# Substitutions in a nanobody directed at an RloB domain protein

Target, an RloB domain-containing protein from unclassified Boseongicola (possibly a single domain of it): MARRPAYRPQRRRIFVACEGASEVGYVALNRLIAEEAGLQVHLDIHDCCGGDPLAIVESAARMHNLRRAKRGAYVARSIFLDADRHGHQPDRSARAGRLIRKHGFHVVWSRPVLEALLLRHFPETERLQPATSDLAFEALIGRWPDYRKGMAAMELRDRLDAAAVARAADAEPALRTFLDLIDPGFLRA

Starting nanobody: QVQLVESGGGLVQAGGSLRLSCAASGFTGRILADWWYRQAPGKEREWVAAILGSGSTAWYADSVKGRFTISRDNAKNTVYLQMNSLKPEDTAVYYCNVAIREIGKSIGGYWGQGTQVTVSA

Backbone model:
Amino acid sequence: MARRPAYRPQRRRIFVACEGASEVGYVALNRLIAEEAGLQVHLDIHDCCGGDPLAIVESAARMHNLRRAKRGAYVARSIFLDADRHGHQPDRSARAGRLIRKHGFHVVWSRPVLEALLLRHFPETERLQPATSDLAFEALIGRWPDYRKGMAAMELRDRLDAAAVARAADAEPALRTFLDLIDPGFLRA
Amino acid sequence: QVQLVESGGGLVQAGGSLRLSCAASGFTGRILADWWYRQAPGKEREWVAAILGSGSTAWYADSVKGRFTISRDNAKNTVYLQMNSLKPEDTAVYYCNVAIREIGKSIGGYWGQGTQVTVSA
């Protein structure tokens, strides 16, 4: 029962923290698309299990440091966060900002929520800017009636392909930057 | 705690009708959307219908369009699935899923326990 280690050329390790399960599914979708493209990259995904932005950033920092110590260094680190509750507690928001800068996290803010980012993936709604989280969610259901919270990467992949992610990245500079962390120029048209 | 109570399943002959209910309680906030899904033995779960929390707009899978109707009673926080002209192929466990924005929280998705629908030939 012997296994030969596979030769692996330079492999980029990226830490990605997610506000909750829906963001985990979306980041895992991007990992799947990168794998389908044959990229030599490892996305190490952490579910922060919700909270306000400070709680999420603190969770991300703790897990990043723990995994870095156990598994080795990361070349990049990112956090996916909803903007709808940012700024509600200004002192905590300022602390979150300082920790983000201290640890060098690239933040993908979904304004106001993940569902608004998902709307960017469809030509019909790529420019729609819902004012509230409820409106973003309702608009997404109108475009994608079988969407639900907590979809896994394979479920998302049925509707979101590489072209859809590229379209969204054209509309969302923070997402474009995240894809470039995976691989320079990843999914550029 | 958010609670979903499904009811209305059972055994029915082909051509018959059933009405499923899914009542949501235990939260302060609003329902944004509701779905029905079904899963037959050995098959993947499939989407059946969706409705906005307002009740204004509904969507259906092609396999049930014209036979099934989704509706809501917003006073009771309850979604219904009226199933007419039932076929043996409709036999499955039916699940509701509800998206709820609780006050002070992010939007959450919640599953019911499932209710069995069996359609005999």

The site centers on a target helix bearing Asp134, Phe137, Glu138, Ile141 and Gly142, followed by a loop from Pro145 to Lys149. The nanobody meets it with all three CDRs and with framework residues Tyr37, Trp47 and Trp111. Numbering runs sequentially along each chain and follows no antibody scheme.

All structures and binding effects described here are computed; none is measured. Each mutant is built on and compared with the template, meaning the best design so far. Substitutions are always in the nanobody.

## 1. p.Arg101Gly

Arg101 in CDR3 lies against target Asp134 and forms a salt bridge with it. Replacing it with glycine is computed to be strongly unfavorable. The mutant has no reliable placement on the target, plausibly because glycine gives up both charge and reach and loosens the loop.

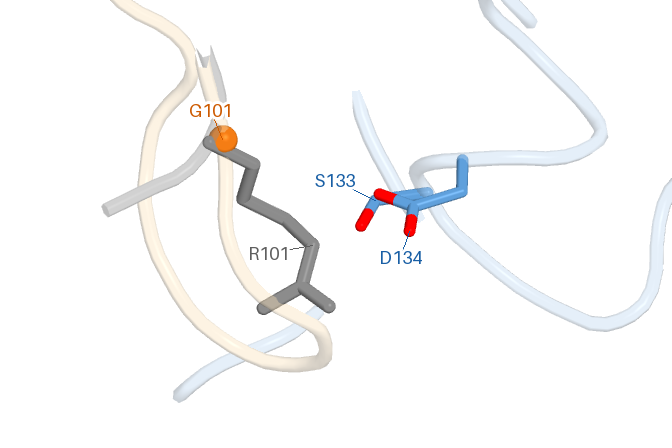
The p.Arg101Gly mutant is overlaid on the template's pose near target Ser133 and Asp134, with the old side chain gray, the new residue orange and target residues blue. The close-ups each come from a single predicted structure, whose polar contacts are dashed; the discussion ignores those that don't recur across predictions.

## 2. p.Glu102Thr

The neighboring Glu102 makes no lasting contact with the target. With threonine here, predicted binding is essentially unchanged. Thr102 finds no partner either, which suggests that this side chain contributes little to the interface. The template keeps its glutamate.

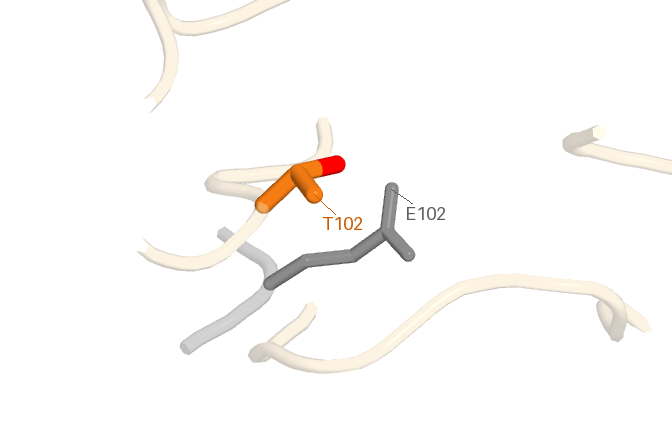
The p.Glu102Thr substitution is shown, with no target residue near enough to draw.

## 3. p.Leu32Phe

Leu32 in CDR1 rests on Asp134 and Phe137 of the target helix. The phenylalanine mutant is predicted to bind better and becomes the template. Phe32 keeps those contacts and extends to Ser133, while nanobody Trp47 gains a hydrogen bond to the backbone of target Pro145. The broad ring probably covers this stretch of helix more fully and suits the aromatic Phe137.

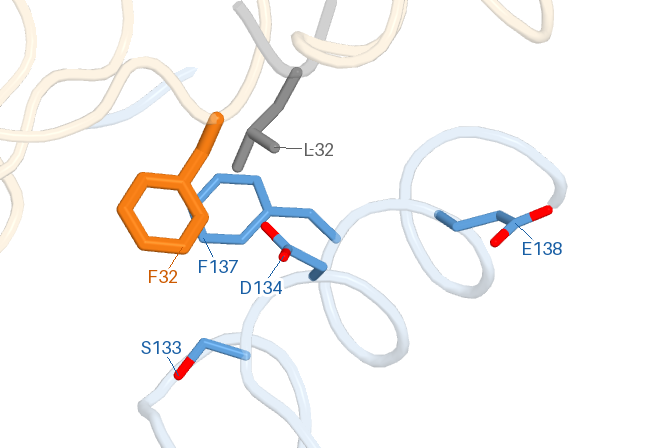
The p.Leu32Phe substitution appears beside target Ser133, Asp134, Phe137 and Glu138.

## 4. p.Phe32Asn

Asparagine replaces the ring that now covers target Ser133, Asp134 and Phe137. The mutant is predicted to bind far worse, and its position on the target becomes uncertain. A small polar amide is probably a poor partner for the nonpolar surface of Phe137.

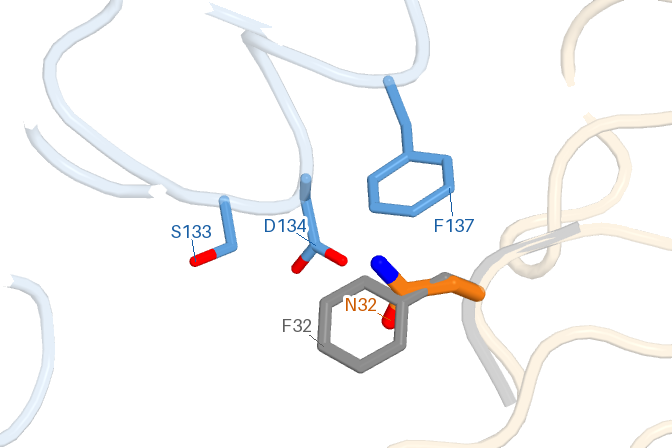
The p.Phe32Asn mutant is superimposed on the template's pose at target Ser133, Asp134 and Phe137.

## 5. p.Arg30Ser

Arg30 in CDR1 forms a salt bridge with target Asp134. Serine is computed to be highly unfavorable, and no dependable complex emerges. Although its hydroxyl can donate a hydrogen bond, serine is probably too short to engage the carboxylate from here.

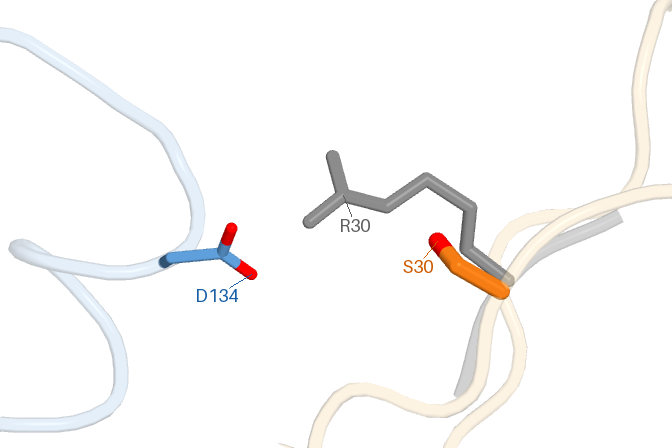
The p.Arg30Ser mutant is laid over the template's pose next to target Asp134.

## 6. p.Arg30Asn and p.Arg101Glu

In the current template, Arg30 pairs with target Asp134, while Arg101 now bridges to target Asp84, close to the like-charged Arg85. The double mutant is predicted to bind much worse and has no well-defined pose. Both salt bridges are given up, and Glu101 could be repelled by Asp84, but the share due to each substitution cannot be separated.

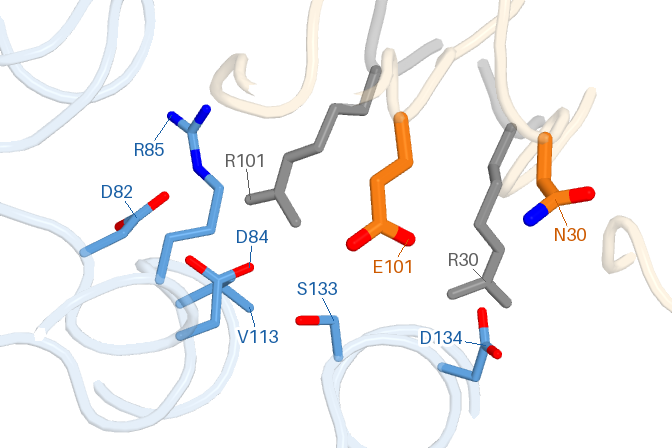
The p.Arg30Asn and p.Arg101Glu substitutions are overlaid on the template's pose among target Asp82, Asp84, Arg85, Val113, Ser133 and Asp134.

## 7. p.Trp35Glu

Trp35 in CDR1 sits against target Ile141, Tyr147 and Arg148 and hydrogen-bonds to the backbone of Pro145 and Tyr147. Glutamate here is computed to be very unfavorable. The model cannot place the mutant with confidence. The likely cause is that a carboxylate replaces neither the indole's broad surface nor its hydrogen-bond donor, and would be costly to bury.

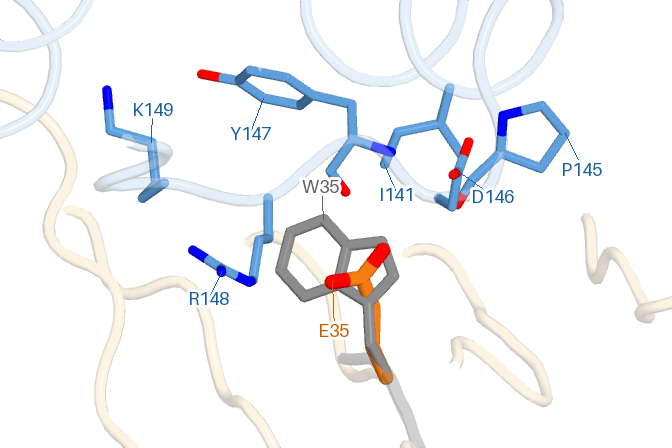
The p.Trp35Glu mutant is set on the template's pose by target Ile141 and Pro145 through Lys149.

## 8. p.Thr57Tyr

Thr57 in CDR2 only grazes target Glu138. The tyrosine mutant is predicted to bind far worse, with no trustworthy binding geometry. A rigid ring may fit badly at this edge, though threonine's slight contact does not explain so large an effect.

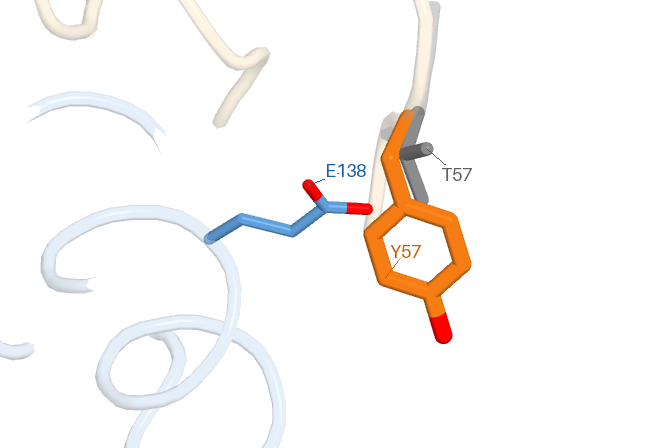
The p.Thr57Tyr mutant is superimposed on the template's pose near target Glu138.

## 9. p.Arg101Lys

Lysine retains the positive charge with which Arg101 pairs with target Asp84, beside Arg85. The substitution is computed to be strongly unfavorable. The nanobody shifts on the target, Lys101 holds no steady contact, and Trp47 loses its hydrogen bond to the Pro145 backbone. Charge alone appears insufficient, and arginine's longer reach and flat, hydrogen-bonding guanidinium group may be what matters.

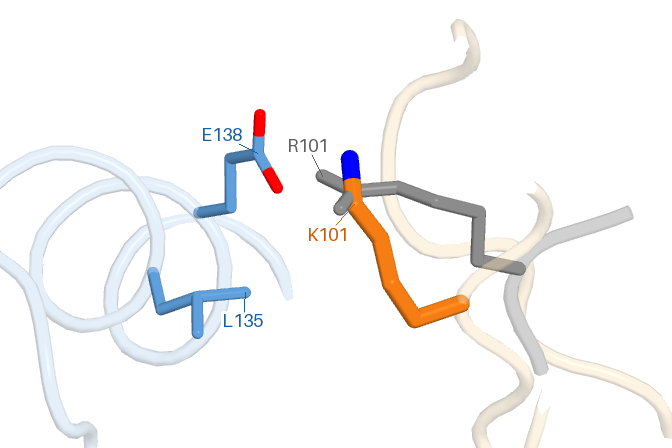
For p.Arg101Lys, the template is laid onto the mutant's pose, with target Leu135 and Glu138 drawn.

## 10. p.Thr57Lys and p.Gly108Asp

Thr57 brushes target Glu138, and Gly108 in CDR3 brushes target Lys149. Together the substitutions are computed to be favorable, and both enter the template. Lys57 forms a salt bridge with Glu138, whereas Asp108 makes only glancing contact with target Ala21 and Lys149. Each places an opposite charge near a charged target residue, which may help, but neither is tested alone.

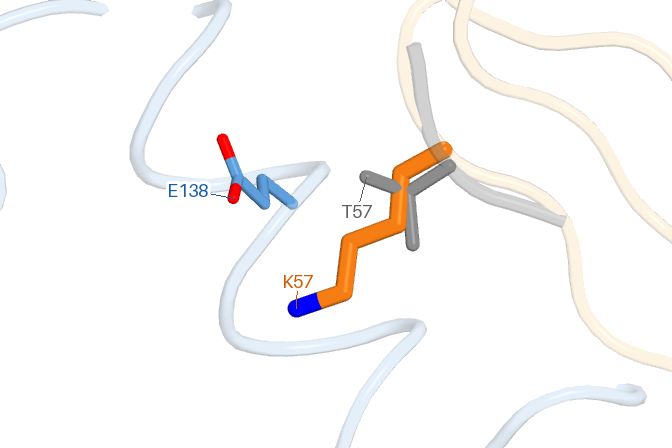
The p.Thr57Lys substitution is shown beside target Glu138.

## 11. p.Phe32Val

Valine puts a small, branched, nonpolar group where Phe32 spans target Ser133, Asp134 and Phe137. This mutant is predicted to bind worse. Val32 reaches only Phe137, and nanobody Ala99 loses its own contact with that ring. The position seems to need size as well as hydrophobicity.

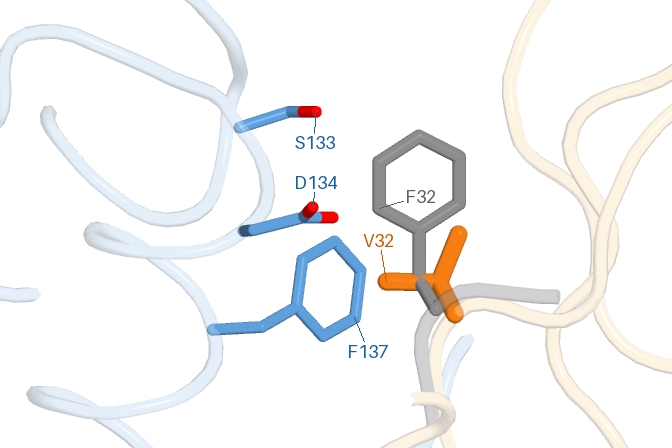
The p.Phe32Val substitution appears with target Ser133, Asp134 and Phe137.

## 12. p.Ala33Gly and p.Gly104Phe

Ala33 in CDR1 lightly touches target Phe137 and Ile141, and Gly104 in CDR3 makes a backbone hydrogen bond to target Arg85. The pair is computed to be unfavorable. Gly33 has no stable contact, and Phe104 merely skims target Gly51 and Arg85, without the hydrogen bond. Either loss, or altered loop flexibility, could be responsible.

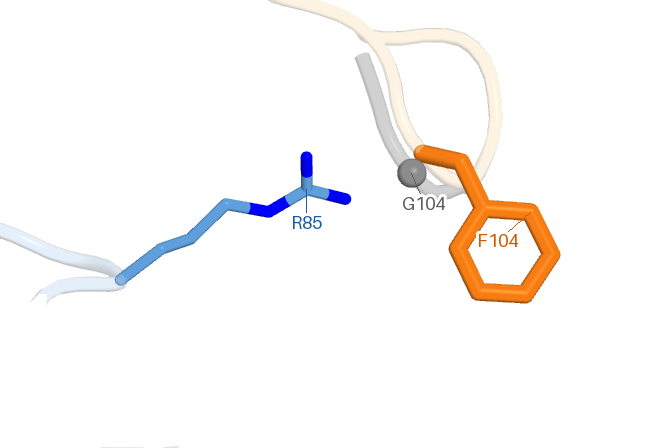
The p.Gly104Phe substitution is shown next to target Arg85.

## 13. p.Phe32Leu

The starting leucine returns in place of Phe32, which lies on target Ser133, Asp134 and Phe137. The reversion is predicted to bind worse. Leu32 keeps Asp134 and Phe137 but misses Ser133, and contacts elsewhere rearrange. Nanobody Arg30 gains a salt bridge to Glu138, Trp35 meets Phe137, and Leu52 meets Ile141. However, the Lys57–Glu138 and Arg101–Asp84 salt bridges disappear, as does the hydrogen bond from Trp47 to Pro145. The ring may therefore help seat the whole nanobody.

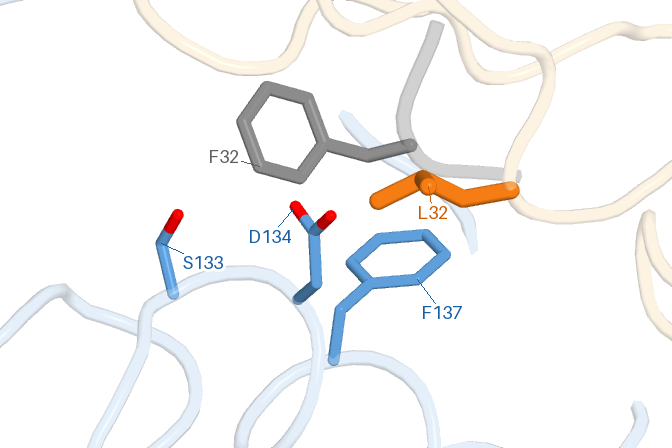
The p.Phe32Leu substitution is drawn against target Ser133, Asp134 and Phe137.

## 14. p.Gly109Val

Gly109 in CDR3 makes marginal contact with target Lys149. With valine here, the nanobody is predicted to bind much worse, and no convincing pose is found. So faint a contact does not account for this; perhaps the loop needs glycine's backbone freedom or has no room for a branched side chain.

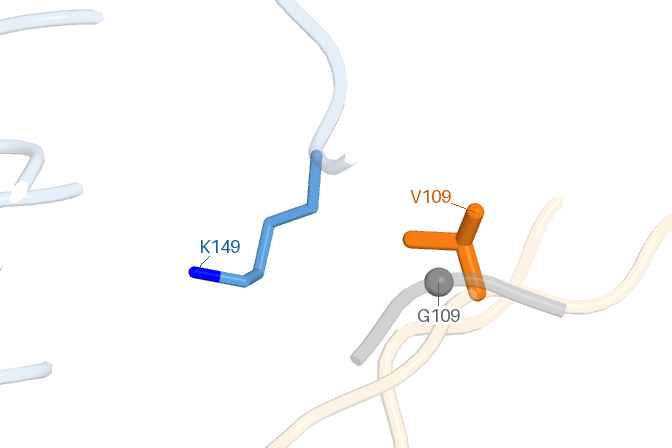
The p.Gly109Val substitution is shown near target Lys149.

## 15. p.Arg30His

Histidine replaces the arginine that forms CDR1's salt bridge with target Asp134. The substitution is computed to be favorable and is carried forward. His30 both hydrogen-bonds to Asp134 and lies against it, although the Lys57–Glu138 salt bridge is lost. The imidazole seems to offer a well-placed donor and a packing surface that serine lacks, so a full positive charge may be unnecessary.

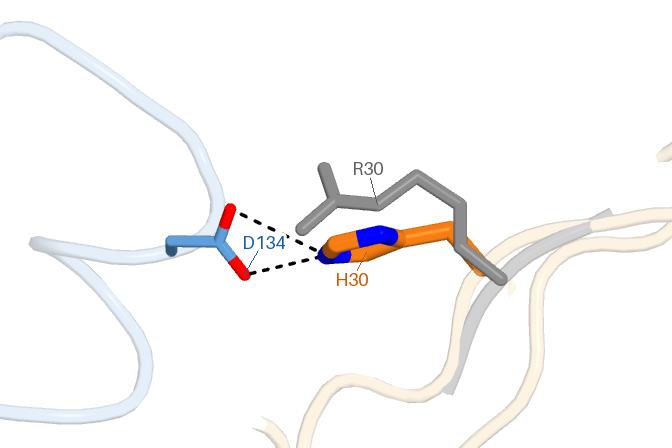
The p.Arg30His substitution appears beside target Asp134.

## What the target wants from a binder

The best design carries p.Arg30His, p.Leu32Phe, p.Thr57Lys and p.Gly108Asp. It is predicted to bind far better than the starting nanobody, with a confidently modelled interface.

Final nanobody: QVQLVESGGGLVQAGGSLRLSCAASGFTGHIFADWWYRQAPGKEREWVAAILGSGSKAWYADSVKGRFTISRDNAKNTVYLQMNSLKPEDTAVYYCNVAIREIGKSIDGYWGQGTQVTVSA

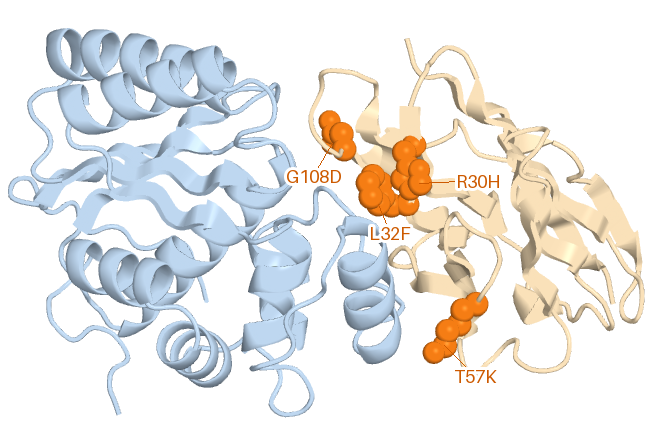
The whole final complex shows the target in pale blue and the nanobody in pale orange, with side chains that differ from the start as orange spheres.

The predictions favor an aromatic center on the nanobody, with Phe32 over target Ser133, Asp134 and Phe137, and Trp35 between Ile141 and the following loop. Nanobody Tyr37, Trp47, Trp59 and Trp111 extend this surface across target Ile141 to Arg148, and Ala99 and Ile107 flank Phe137, though none of these is varied.

Around that center, the predictions favor specific polar partners: histidine at position 30 for target Asp134, and arginine at 101 for target Asp84. Lys57 and Asp108 are supported only as a pair, and the Lys57 salt bridge does not persist. Position 102 tolerates threonine.

The computed results argue against smaller or polar residues at 32, glutamate at 35, serine at 30, glycine or lysine at 101, and Gly33 combined with Phe104. They also weigh heavily against tyrosine at 57 and valine at 109, so a position with little target contact is not necessarily free to change.